# Minibinder variants against riboflavin kinase

The target is riboflavin kinase from Micrococcales.

Target sequence: MRRLLAEGDVAAAGEILGRPHRVVGEVVHGEHRGRELGYPTANMSQDSLGILPADGVYAGWLVRRGLPEGHPDRRLPAAVSVGTNPTFDGVRRVLESYVLDRTDLDLYGEQVGVELVERIRPTLRFSSVDELLDAMSSDVERTRAVLGVTAP

Starting binder: SIKDRNFSDEYIAAFKKLLESFLEDAIKAAKKFIKKGGKLTLKGFKKIVKDNPKLKKDAKKMYDMVKFMTKGITEEEFLELLFKSLLKAQ

The two are predicted to dock like this:
Amino acid sequence: MRRLLAEGDVAAAGEILGRPHRVVGEVVHGEHRGRELGYPTANMSQDSLGILPADGVYAGWLVRRGLPEGHPDRRLPAAVSVGTNPTFDGVRRVLESYVLDRTDLDLYGEQVGVELVERIRPTLRFSSVDELLDAMSSDVERTRAVLGVTAP
Amino acid sequence: SIKDRNFSDEYIAAFKKLLESFLEDAIKAAKKFIKKGGKLTLKGFKKIVKDNPKLKKDAKKMYDMVKFMTKGITEEEFLELLFKSLLKAQ
Repeated sequence: MRRLLAEGDVAAAGEILGRPHRVVGEVVHGEHRGRELGYPTANMSQDSLGILPADGVYAGWLVRRGLPEGHPDRRLPAAVSVGTNPTFDGVRRVLESYVLDRTDLDLYGEQVGVELVERIRPTLRFSSVDELLDAMSSDVERTRAVLGVTAP
Repeated sequence: SIKDRNFSDEYIAAFKKLLESFLEDAIKAAKKFIKKGGKLTLKGFKKIVKDNPKLKKDAKKMYDMVKFMTKGITEEEFLELLFKSLLKAQ
């Protein structure tokens, strides 16, 4: 189990578990707050439960635990970034979810479960803004394909 | 309506529009910098951005728009990508 997650193979881990690997915790503020950014990203608290897999981008589901079963916004498709952020006293690993095709959500303070379905790429370095933009578009489309969801 | 919104199309279009505006303003600022005896190096570009509040704000906004997809990229590394875009635009 830990070896598969350390290799970023959440799909194989999920096959063993009989369910996607899950990180559960509270959505906290990232470094960019307020309405002027307008992005429905969800930074997971450092107190969240579940092993963070290898750094990279994953296709996954963000489950809003406070919403009832059957609610249309309970389980949301997300591109999930696992990575390392600098801090004043070192580095820390973080999980940040970007909910696809939504700009109307405020997830701050909610308890969520992030289900990791498949790694779509490792962390990449980019040599141009064009490469960066291409990767962003590709990540969204690959996430849709993995999760079986369509663009709105 | 909400069902007609496509995140990747709208988001990328907004970024490209901001990038185009940024590059236009940065080219103007670079010409002034060179006319005053400056050199258009990465260090010079960083000074141009630092000394121009609009360029600084727009560069930060662009960085924030792409930061989550590029975990581990620093703001300094992103400024280097913007500098490369400026050189290409000339």

Every structure here is a prediction, and every binding outcome is inferred from those structures without measurement.

## Helices 3 and 4 and their connecting loop

The first variant applies R5E+K60D+M65Q+K84R to the starting binder, the initial reference. M65 rests against target Y39, while R5, K60 and K84 only graze target P152, H32 and S127, respectively. Predicted affinity is lower. The variant cannot be placed reliably, so its contacts are unknown and no single swap can be blamed.

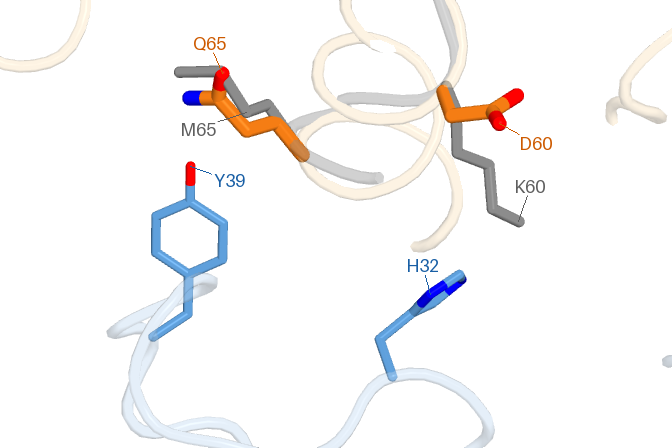
M65Q and K60D near target H32 and Y39, with the variant overlaid on the earlier pose (old side chains gray, new ones orange, target residues blue). Each close-up shows one of several predicted models, with close polar atoms joined by dashes; the description keeps to bonds found in a majority of the models.

L81V shortens a helix 4 residue that lies against target S127 and S128. Computed binding goes down. Again no dependable pose emerges, but valine may be too short to reach this target loop, and it is less suited to a helix than leucine.

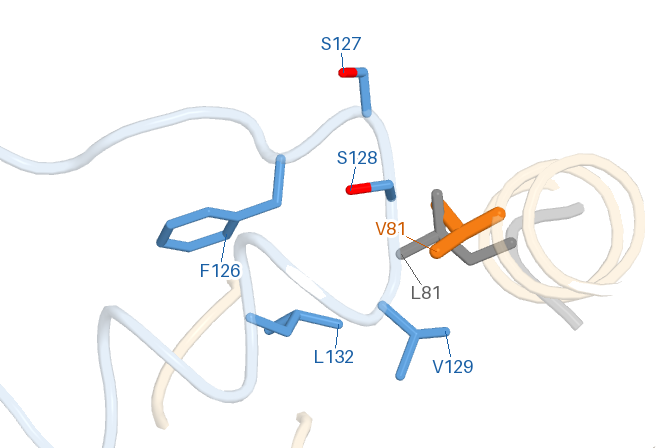
L81V beside target F126, S127, S128, V129 and L132.

K71P replaces a loop lysine that contacts target G83 and forms a salt bridge with target E96. Predicted affinity is much higher, and this variant becomes the reference. P71 settles against target G56, V57 and T123. Binder F68 and T70 gain contact with target M136, although Y11 and I12 lose their hold on target M136 and S137. A compact nonpolar ring probably suits this patch better than a flexible charged chain, and proline may also stiffen the loop.

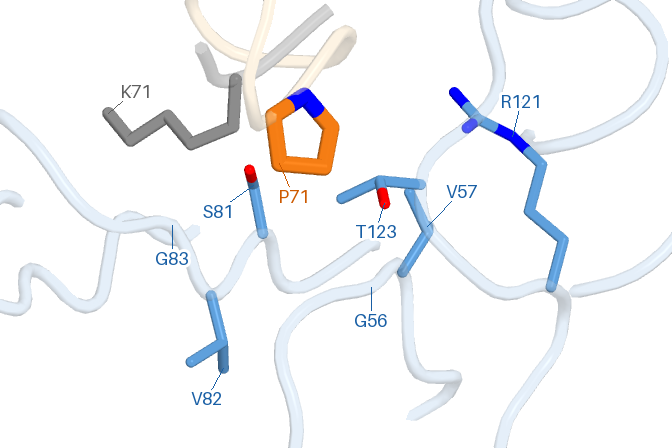
K71P among target G56, V57, S81, V82, G83, R121 and T123.

## Helix 1 and the end of helix 3

In K3R+R5E+F15L+K61I, the old K3 and R5 brush target P152, F15 lies against target V129 and L133, and K61 has no consistent partner. The variant is predicted to bind worse. The binder repositions, with R3 skimming target Y39 and P40, E5 near target R102, and I61 against target L37. L15 meets target L133 and M136 instead of V129, while F68 and T70 leave M136. These losses may outweigh the gains, though the swaps cannot be separated.

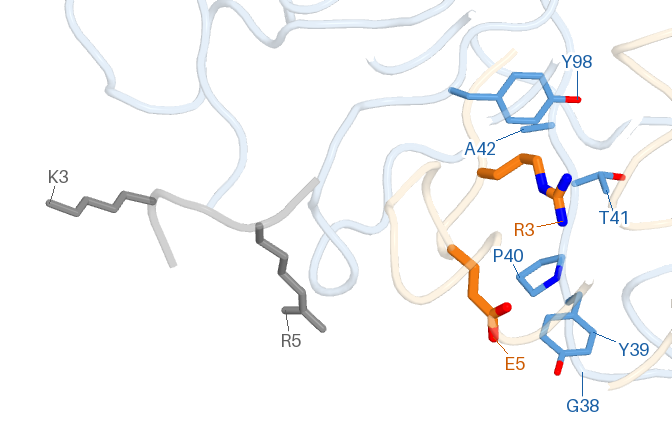
R5E and K3R, with the old binder overlaid on the new pose, near target G38, Y39, P40, T41, A42 and Y98.

M65W enlarges a helix 3 residue that, in the reference, lightly contacts target L37, Y39 and M136. Computed binding goes down sharply. W65 leans on target L37, but F7, F68 and T70 lose contact with target Y98, M136 and L132, respectively. The rigid indole likely displaces neighboring contacts that flexible methionine accommodates.

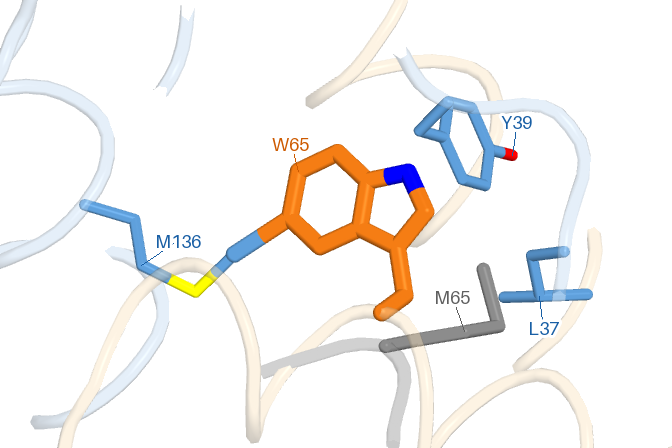
M65W beside target L37, Y39 and M136.

Y11V removes a helix 1 tyrosine that both lies against and hydrogen-bonds to target Y39. Predicted affinity is lower. V11 still touches Y39 but cannot make the hydrogen bond, and the binder sits differently. Some contacts form, including I12 with target S137, but F7 leaves target Y98, F68 leaves target T41, and K67 loses its salt bridge to target E31. Tyrosine's reach and hydroxyl may help set the binder's position.

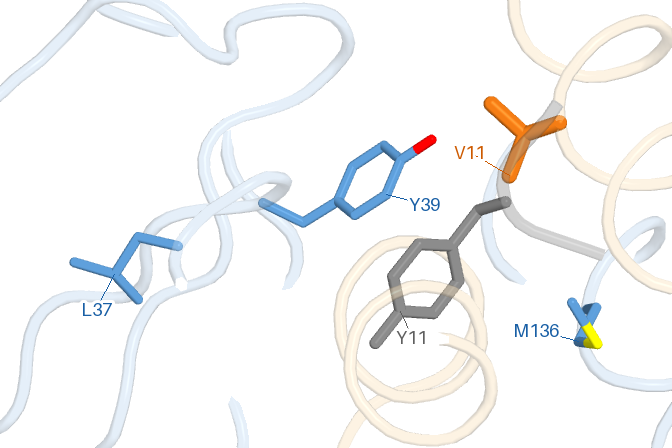
Y11V beside target L37, Y39 and M136.

T70F alters the loop residue nestled against target F126, L132 and M136. The variant is predicted to bind much worse. F70 keeps those neighbors and adds target R121 and A135, and N6 and S8 form new hydrogen bonds. However, F7 loses target Y39 and Y98, and F68 loses target M136. The ring probably needs more room than this site offers, disturbing packing elsewhere.

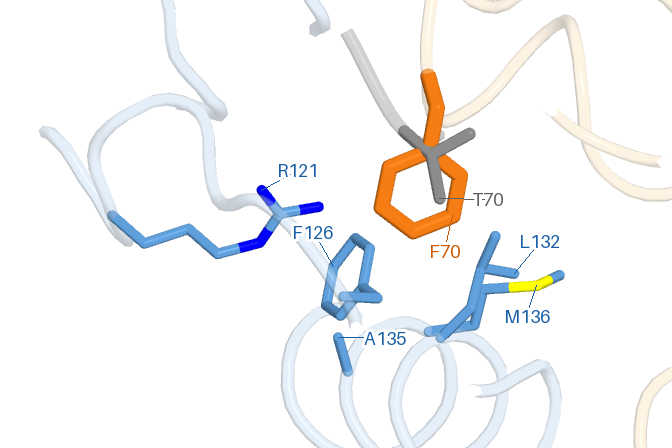
T70F among target R121, F126, L132, A135 and M136.

S8M changes a helix 1 serine that makes no lasting contact with the target. Computed binding goes up, and the variant becomes the reference, carrying S8M with K71P. M8 reaches target Y98, M136 and V140. Its long, flexible side chain likely fills a hydrophobic space that serine leaves open.

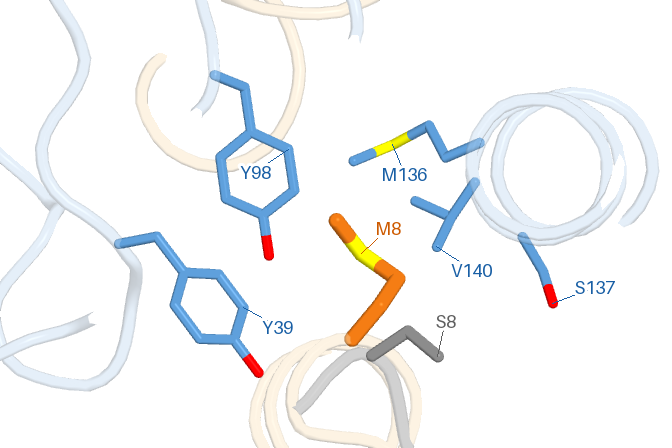
S8M near target Y39, Y98, M136, S137 and V140.

The next variant is I12M+F15I+D64K+T70Y. In the reference, I12 contacts target L133, F15 covers target V129 and L133, D64 sits near the like-charged target E31, and T70 meets target F126, L132 and M136. Predicted affinity is far lower. In a changed pose, M12 moves to target M136, I15 retains only L133, and K64 grazes target L37. Y70 hydrogen-bonds to target R121 but leaves F126 and L132, while V66 and F68 lose M136. The result agrees with crowding at position 70, although the other swaps may contribute.

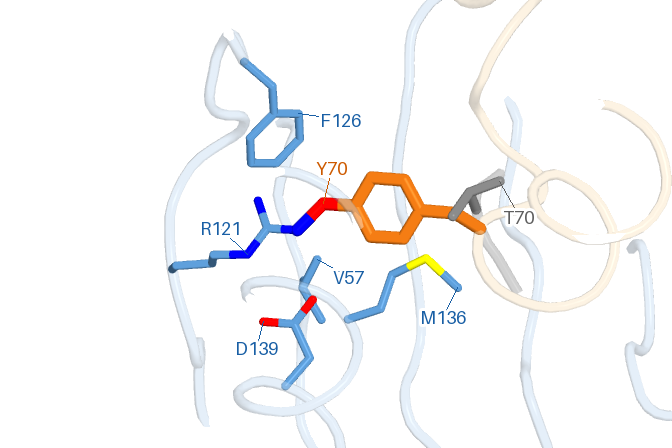
T70Y, with the old binder overlaid on the new pose, near target V57, R121, F126, M136 and D139.

## The interface rim and the loop after helix 3

N6K changes an N-terminal loop residue that skims target D101, V140 and R144. Computed binding is essentially unchanged, and the reference stays. K6 finds no regular partner, suggesting that the asparagine's light contacts contribute little.

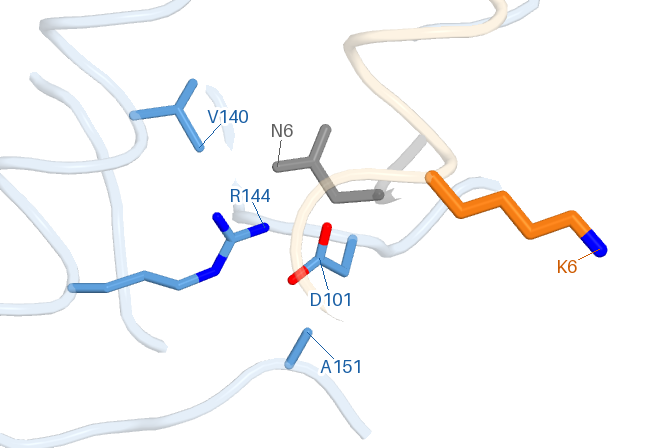
N6K near target D101, V140, R144 and A151.

In D9E+Y11W+L19F+P71K, the outgoing D9 and L19 brush target S137 and V129, Y11 rests on target Y39, and P71 sits against target G56, V57 and T123. This variant is predicted to bind far worse. E9 has no lasting partner, W11 contacts target L37 and Y39, and F19 meets target V129, while I12 loses target L133. K71 regains its salt bridge to target E96 and lies along target S81, G83 and V94, abandoning the proline's patch. Given the effect of K71P alone, this reversal is a likely contributor.

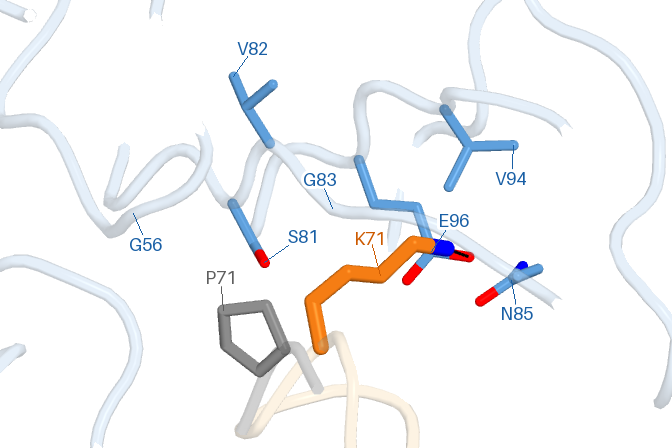
P71K near target G56, S81, V82, G83, N85, V94 and E96.

S85K replaces a helix 4 serine in slight contact with target V129. Predicted affinity is about the same, so the swap is not kept. K85 forms a salt bridge with target D130, while I12 loses target L133. The ion pair may be worth little in competition with water, or the two changes may cancel.

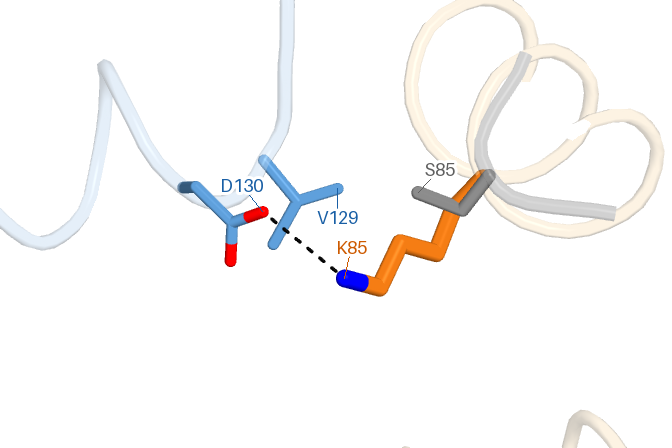
S85K beside target V129 and D130.

I73W enlarges a loop residue that just reaches target L132. Computed binding goes down. W73 lies against target R125 and F126 and hydrogen-bonds to the backbone of target L124. F68 gains a backbone hydrogen bond to target S81, but T70 loses target M136. The contacts do not clearly explain the decline.

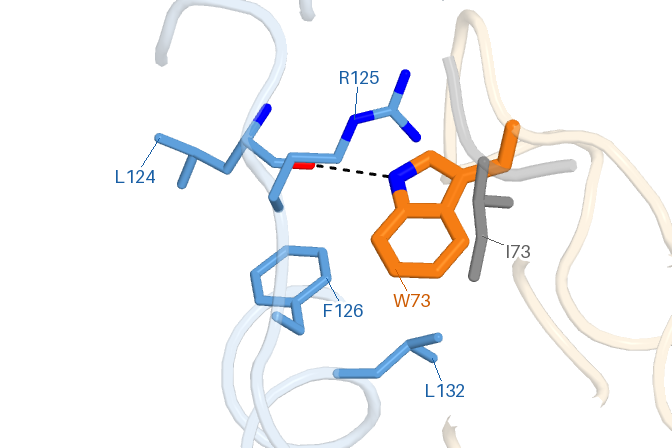
I73W near target L124, R125, F126 and L132.

## The N-terminal segment and the target's strands

N6T+F7A+Y63F+F68S alters both the N-terminal segment and helix 3. Beforehand, N6 skims target D101, V140 and R144, F7 rests on target Y39, Y63 has no regular partner, and F68 contacts target T41, Y98 and M136. Predicted affinity is higher, and all four swaps enter the reference. T6 remains peripheral, A7 meets target D101, and F63 still lacks a partner. S68 hydrogen-bonds to target T41, contacts target E96, and makes a backbone hydrogen bond to target S81. Y11 gains target P40 and P71 gains target S81, although M69 loses target R121 and D139, and T70 loses target M136. Smaller residues at 7 and 68 may let the binder settle closer, but no variant isolates either.

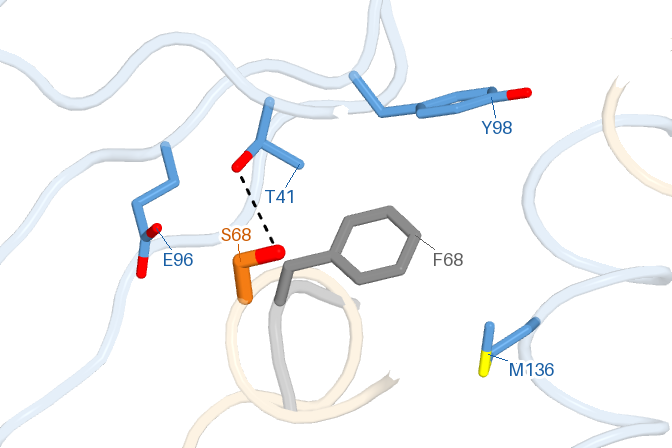
F68S among target T41, E96, Y98 and M136.

In T6K+A7S+M8V+L82M, the old T6 grazes target D101, R144 and A151, A7 contacts target D101, M8 spans target Y98, M136 and V140, and L82 brushes target V129. Computed binding goes down steeply. K6 and S7 make only light contacts around target T103, and M82 rests on target V129. V8 keeps Y98 and V140 but misses M136. Y11 trades target P40 for Y39, and S68 loses target T41, including the hydrogen bond. Shortening residue 8 is a plausible cause, though it is not tested alone.

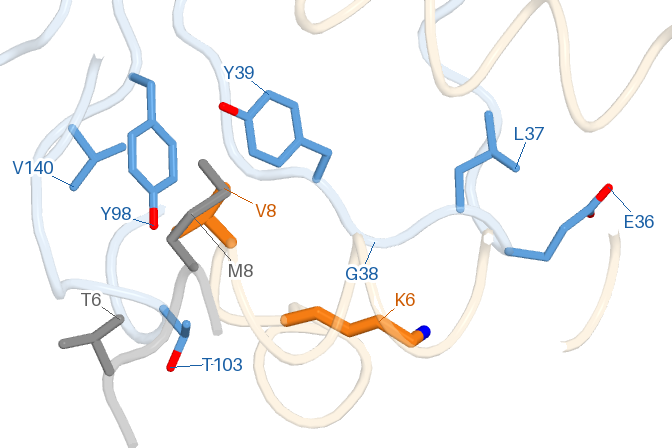
M8V and T6K near target E36, L37, G38, Y39, Y98, T103 and V140.

## The complex and the target's preferences

The best design overall carries N6T+F7A+S8M+Y63F+F68S+K71P. It is predicted to bind far better than the starting binder, with a confidently modelled interface.

Final binder: SIKDRTAMDEYIAAFKKLLESFLEDAIKAAKKFIKKGGKLTLKGFKKIVKDNPKLKKDAKKMFDMVKSMTPGITEEEFLELLFKSLLKAQ

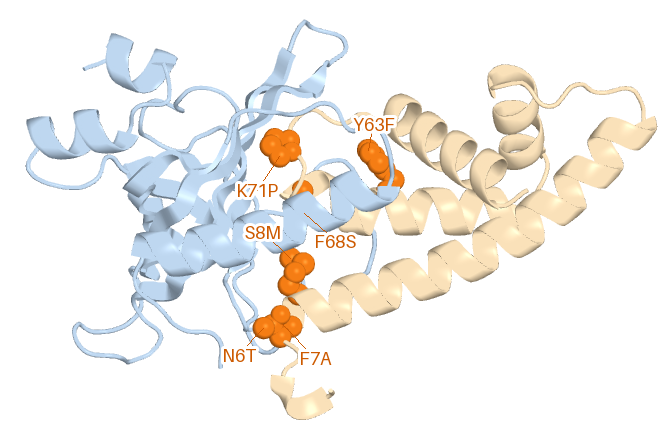
The final complex, with the target pale blue, the binder pale orange, and side chains that differ from the start as orange spheres.

The predictions favor nonpolar coverage of the target helix bearing V129, L132, L133, M136 and V140, supplied by binder M8, Y11, I12, F15, V66, M69 and F78. The clearest single-swap gains come from a long, flexible hydrophobic residue at 8, which also reaches target Y98, and proline at 71, against target G56, V57 and T123. Tyrosine is preferred to valine at 11, and leucine to valine at 81, beside target F126 to S128. A small residue at 7 and a serine at 68 that hydrogen-bonds to target T41 are favored as part of a combination.

The predictions argue against tryptophan at 65 or 73 and aromatic rings at 70, where compact threonine fits against target F126 and L132. Lysine at 6 or 85 brings no computed gain on its own. Added contacts and salt bridges appear to offer little when they cost the binder its existing hydrophobic packing.